Scientist: The target is a carrier domain-containing protein from Eubacteriales.

Target sequence: MHTMDEIMNILSEVKPGIEAGPDTELVRTGVLDSVDIMSVVMALAEEFDLEISPLDLKEENFHTPQAILDLVNRLDD

Starting minibinder sequence: ETEEERKAEVIKRMAERFIYAIRKAKSIRTIKLFLEFMVRIADGEDVDPNKVLERIAPTVAKRVRELLAE

Co-folded model of the target and the binder:
């Protein structure tokens, strides 16, 4: 089971200095663009050994850090 | 006018991010997954995925050879 701290660490690796809480809109507000999202996905897949499908690349899965945590825990289930 | 410049910058940023990630990939399965992501993002940004592939292909080949040798 993964934690919000792990998600926040990955976000900080992709976008140094990111200021976001668990419910901060990441995609709609432009905090992360599509290339940043791709970097997050690659980091999640590699660091957590997850099989993230290209079909999981939906805004709803990445619009907030909480959404990312939910996705990771679903895939790790 | 700057549409071509925007697409070129997206291609450059994608290539840089993929090169970094591919160099750290621990399996060929992971590299395959990363390439699938690349194609999907390129389609969403309306950029030619072959242009990104041209930039990353040497790194992909090198990393695959390293993983096959382990």
């Amino acid at each position: 089971m993964h934690t919000m701290d792990e998600i926040m660490n990955i976000l900080s690796e992709v976008k140094p200095g990111i200021e976001a809480g668990p419910d901060t809109e990441l995609v709609r507000t432009g905090v992360l663009d599509s290339v940043d999202i791709m970097s997050v996905v690659m980091a999640l897949a590699e660091e957590f050994d997850l099989e993230i499908s290209p079909l999981d690349l939906k805004e709803e899965n990445f619009h907030t850090p909480q959404a990312i945590l939910d996705l990771v825990n679903r895939l790790d289930d | 006018e700057t549409e071509e410049e925007r697409k070129a910058e997206v291609i450059k940023r994608m290539a840089e991010r993929f090169i970094y990630a591919i160099r750290k990939a621990k399996s060929i399965r992971t590299i395959k997954l990363f390439l699938e992501f690349m194609v999907r993002i390129a389609d969403g940004e309306d950029v030619d995925p072959n242009k990104v592939l041209e930039r990353i292909a040497p790194t992909v080949a090198k990393r695959v050879r390293e993983l096959l040798a382990e």

All structures and binding effects here are computed, not measured.

Is Arg17Leu/Glu36Met in the binder likely to harm binding?

Colleague: Yes, likely very harmful. Arg17, on the binder's first helix, forms a salt bridge with target Asp36 and hydrogen-bonds to target Ser39 and the Val35 backbone. A leucine side chain can do neither. Binder Glu36 only grazes target Pro54, so I suspect the arginine, but the mutant has no reliable pose to inspect.

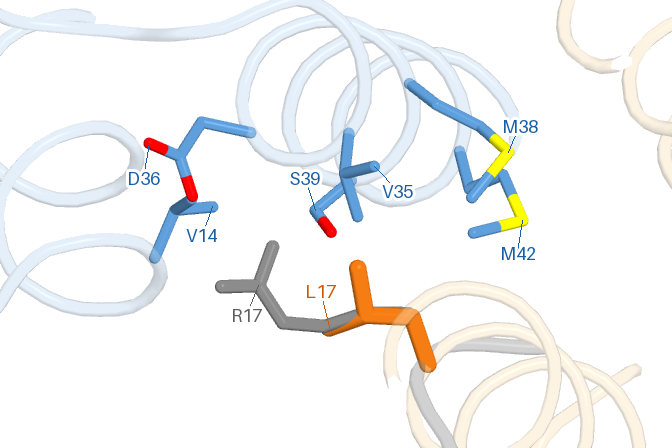
Arg17Leu is overlaid on the earlier pose near target Val35, Asp36 and Ser39, with the old side chain gray, the new orange and target residues blue. Here and below, any dashes link polar atoms that lie close in one sampled model; the text goes by what most predictions agree on, which may be fewer bonds.

Scientist: Would Ala25His/Arg40Tyr disrupt binding?

Colleague: Yes, predicted binding is badly disrupted. Binder Ala25, in a loop, just brushes target Glu46. Arg40, on the binder's second helix, lies against target Pro54 and Leu57 and hydrogen-bonds to the Pro54 backbone. The mutant cannot be placed confidently, and either substitution could be responsible.

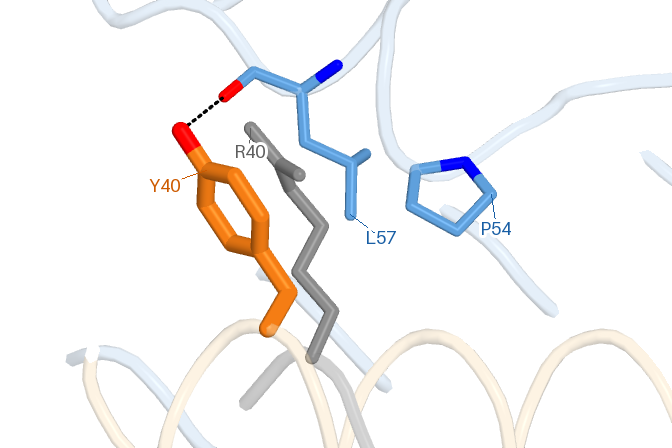
Arg40Tyr is shown with target Pro54 and Leu57.

Scientist: Tell me whether Arg17Trp/Glu36Ile gains or loses affinity.

Colleague: It loses a great deal of predicted affinity. No dependable pose emerges, but bulky, neutral tryptophan cannot replace arginine's charge pairing with target Asp36. Isoleucine may also suit the binder's helix less well than glutamate.

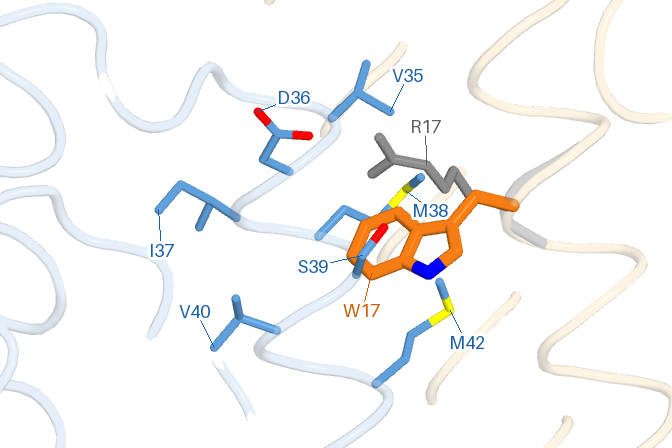
Arg17Trp is overlaid on the earlier pose beside target Val35, Asp36 and Ser39.

Scientist: Choose one label for Phe34Met/Glu45His: beneficial, detrimental or neutral.

Colleague: Detrimental, by prediction. Both second-helix positions keep their partners: methionine rests on target Met42, and histidine hydrogen-bonds to target Ser34. Binder Lys26 stops packing against target Glu46, but the contacts otherwise explain little.

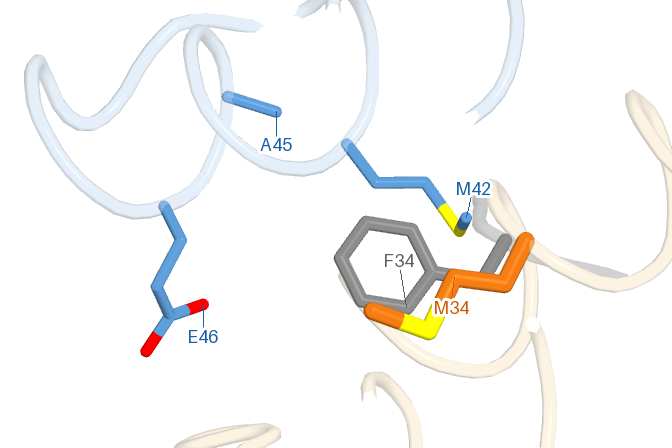
Phe34Met is shown with target Met42, Ala45 and Glu46.

Scientist: Rate Arg17Met/Phe37Ile as positive, negative or null for affinity.

Colleague: Strongly negative, most likely. Binder Phe37, on the second helix, covers a hydrophobic patch of target Val41, Ile52, Pro54 and Leu57. Isoleucine may fill it poorly, while methionine lacks arginine's charge. That remains inference, since the mutant's placement is uncertain.

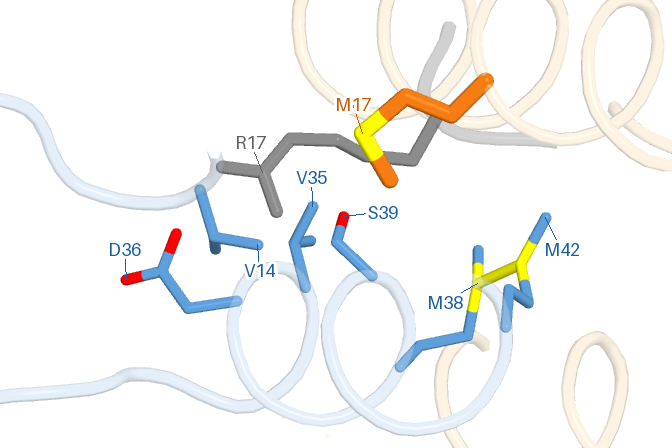
Arg17Met is shown with target Val35, Asp36 and Ser39.

Scientist: Does Arg17Asn/Phe34Tyr/Phe37Tyr bind more tightly or more loosely than the starting design?

Colleague: More tightly in the prediction, so it becomes the working design. Binder Tyr37 keeps the hydrophobic patch, reaches target Met42 and adds a hydrogen bond to the target's Ile52 backbone. Binder Tyr34 still meets target Met42, and binder Lys24 gains a salt bridge to target Glu46. Asparagine retains only the bond to target Ser39. The gains plausibly outweigh that loss, though no substitution is tested alone.

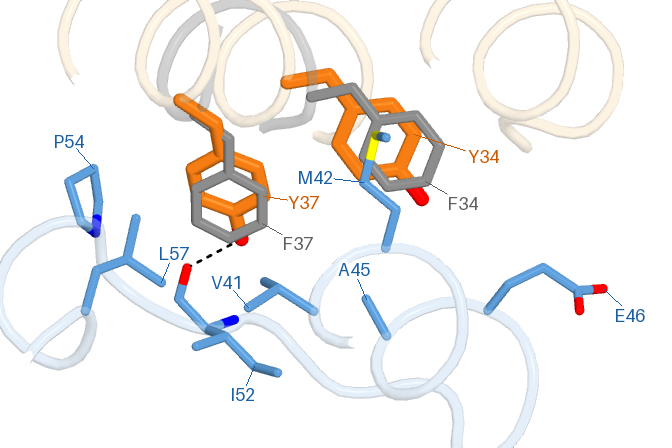
Phe37Tyr and Phe34Tyr are shown with target Val41, Met42, Ile52, Pro54 and Leu57.

Scientist: Is Arg13Met/Phe18Trp/Glu45Thr likely to be harmful?

Colleague: Yes, likely severely so, and no convincing pose is found. Methionine cannot keep binder Arg13's salt bridges from the first helix to target Asp33 and Asp36. Tryptophan may crowd target Met38 and Met42, where binder Phe18 sits, and threonine may fall short of target Ser34.

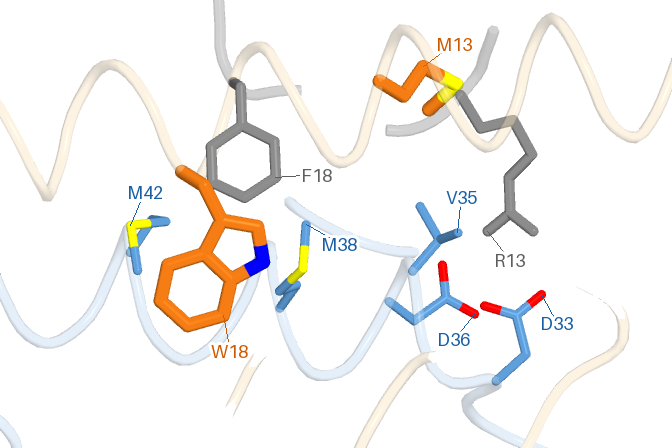
Arg13Met and Phe18Trp are shown with target Asp33, Asp36, Met38 and Met42.

Scientist: Would Phe18Asp/Ile41Asn disrupt binding?

Colleague: Yes, modelled binding suffers greatly. Binder Asp18 loses target Met38 and scarcely reaches Met42, and a charge probably suits that greasy surface poorly. On the second helix, binder Asn41 keeps isoleucine's contacts with target Ser34 and Met38 and adds a hydrogen bond to Ser34, which does not rescue the mutant.

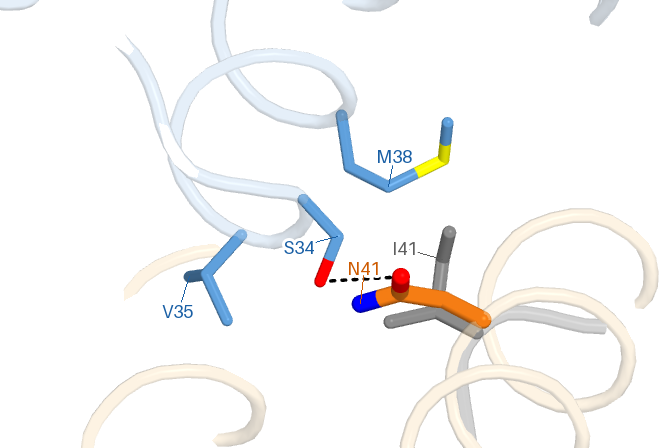
Ile41Asn is shown with target Ser34, Val35 and Met38.

Scientist: Does Asn17Arg/Phe18Leu gain or lose affinity?

Colleague: It gains substantially in predicted affinity and becomes the working design. Binder Arg17 again pairs with target Asp36 and leans on Val35, while keeping the bond to Ser39. Binder Leu18 contacts target Met38 and Met42 as phenylalanine does. The restored salt bridge is a plausible cause, but leucine's fit may contribute.

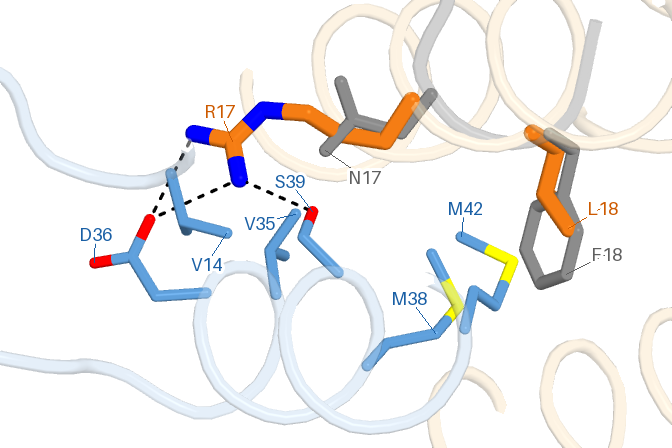
Asn17Arg and Phe18Leu are shown with target Val35, Asp36, Met38, Ser39 and Met42.

Scientist: Is Met14Trp/Arg17Val/Arg29Gln beneficial, detrimental or neutral?

Colleague: It is predicted to be highly detrimental, with no trustworthy pose. Replacing binder Arg17 and Arg29 removes the charges that pair with target Asp36 and Glu51, respectively. Tryptophan may also be too large where binder Met14, on the first helix, nestles against target Val35 and Met38.

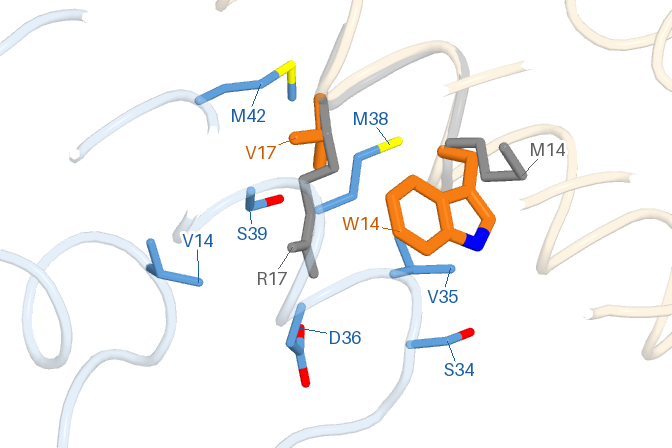
Arg17Val and Met14Trp are overlaid on the earlier pose near target Val35, Asp36 and Met38.

Scientist: How would you rate Arg29Tyr/Tyr34Met for affinity?

Colleague: Very negative, most likely. The binder's second helix gives up its salt bridge to target Glu51 and a ring against target Met42. Each position also changes in an earlier unfavorable mutant, but never alone, and without a reliable pose I cannot separate them.

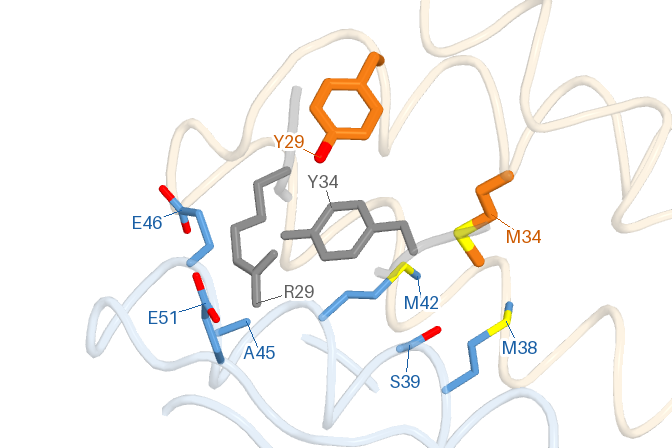
Arg29Tyr and Tyr34Met are overlaid on the earlier pose near target Met42, Glu46 and Glu51.

Scientist: Does Lys24Arg/Glu45His bind more tightly or more loosely than the working design?

Colleague: Neither; it is expected to bind about as well. Binder Lys24, on the first helix, now only skims target Glu46, whereas arginine forms a salt bridge with it. Histidine preserves the hydrogen bond to target Ser34. The extra bridge brings no evident benefit, and neither substitution is kept.

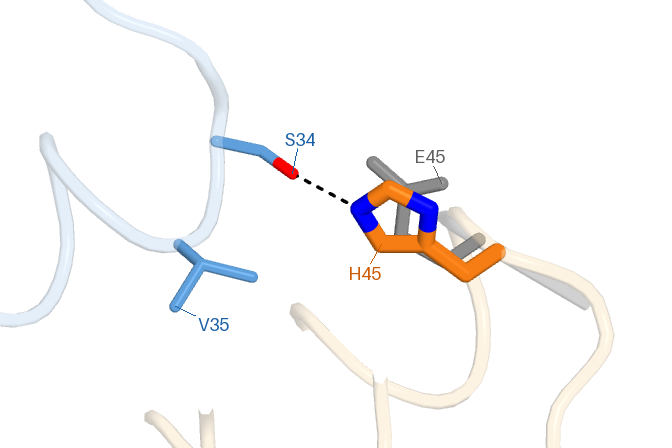
Glu45His is shown with target Ser34 and Val35.

Scientist: Is Arg40Val/Gly44Val likely to harm binding?

Colleague: No, it is likely beneficial, and both substitutions enter the working design. Binder Val40 keeps target Leu57 but loses arginine's packing and hydrogen bond with Pro54. Binder Val44 just reaches target Ser34, where glycine has no steady contact. These contacts do not explain the gain; replacing flexible glycine might steady the second helix.

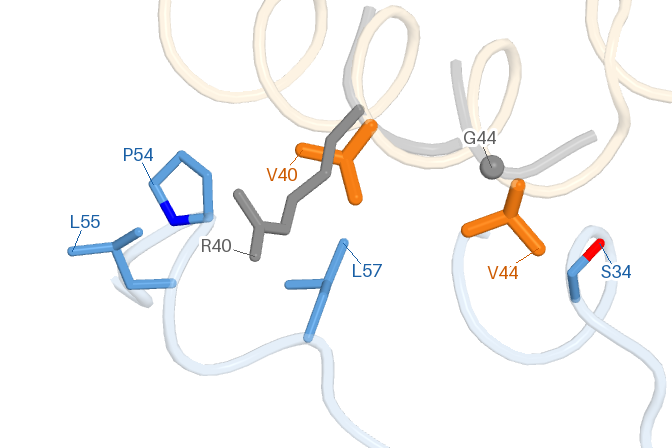
Arg40Val and Gly44Val are shown with target Ser34, Pro54 and Leu57.

Scientist: Would Arg17Tyr/Ile41Tyr disrupt binding?

Colleague: Yes, predicted binding weakens. Binder Tyr17 rests against target Val35 and Ser39 but loses the Asp36 salt bridge and Ser39 hydrogen bond. Binder Tyr41 adds target Ile37 to its neighbors Ser34, Met38 and Leu57. The extra packing apparently cannot make up for the lost polar contacts.

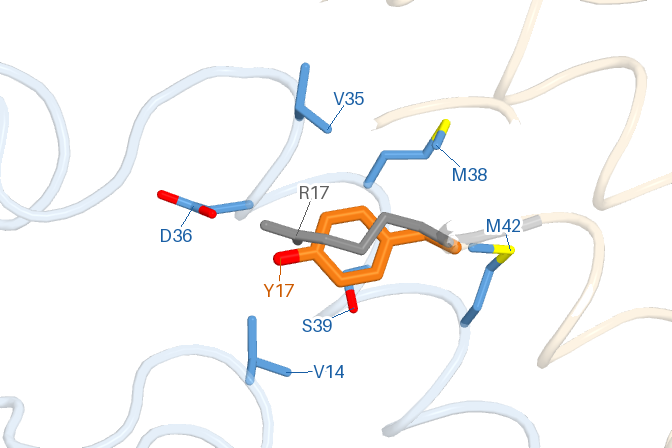
Arg17Tyr is shown with target Val35, Asp36 and Ser39.

Scientist: Tell me whether Tyr34His/Glu70Gln gains or loses affinity.

Colleague: Neither; computed affinity is about the same, and the working design stays. Histidine still sits against target Met42 but lacks tyrosine's hydrogen bond to its backbone, suggesting that a ring is enough. Binder position 70, at the chain's end, has no lasting target contact either way.

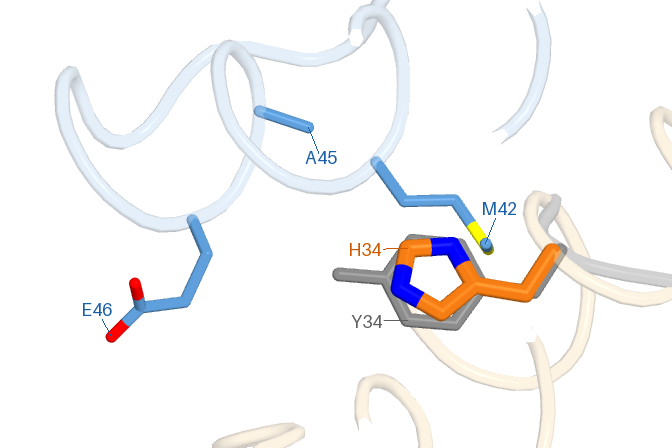
Tyr34His is shown with target Met42, Ala45 and Glu46.

Scientist: Choose a label for Lys24Arg/Glu36Arg.

Colleague: Neutral, as modelled, so neither is kept. Binder Arg24 again turns a glancing contact with target Glu46 into a salt bridge without evident reward. Binder position 36 lies against target Pro54 with either charge, perhaps through the side chain's hydrocarbon portion.

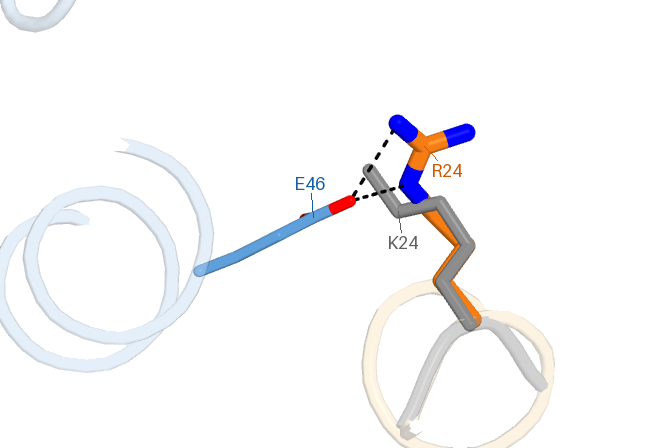
Lys24Arg is shown with target Glu46.

Scientist: Which design comes out best overall?

Colleague: The working design carrying Phe18Leu/Phe34Tyr/Phe37Tyr/Arg40Val/Gly44Val. It is predicted to bind far better than the start, with a confidently modelled interface.

Its sequence is: ETEEERKAEVIKRMAERLIYAIRKAKSIRTIKLYLEYMVVIADVEDVDPNKVLERIAPTVAKRVRELLAE

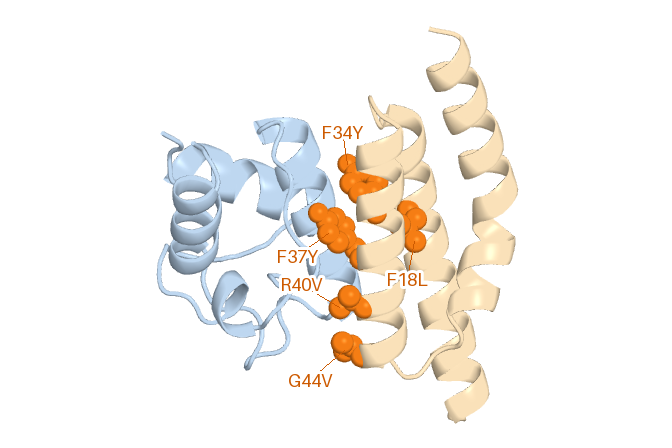
The whole final complex shows the target in pale blue and the binder in pale orange, with side chains that differ from the start as orange spheres.

Scientist: What does this target want from a binder?

Colleague: The predictions favor a hydrophobic center flanked by positive charges. Binder Arg13 and Arg17 engage the target's acidic Asp33 and Asp36 region, and binder Arg29 pairs with target Glu51. Nonpolar binder Met14, Leu18, Ala21 and Ile41 cover the target's Met38 and Met42 surface. Binder Tyr37 offers both a ring for the target's hydrophobic patch and a hydroxyl for its Ile52 backbone.

They also favor a ring at binder position 34, valines together at 40 and 44, and a hydrogen-bonding side chain at 45 for target Ser34. Binder positions 24, 36 and 70 appear to tolerate some change.

Because the substitutions come in groups, the cautions are inferences: avoid removing the binder's salt-bridging arginines at 13, 17 and 29, placing a charge at 18, crowding 14 or 18 with tryptophan, or giving up the ring at 37.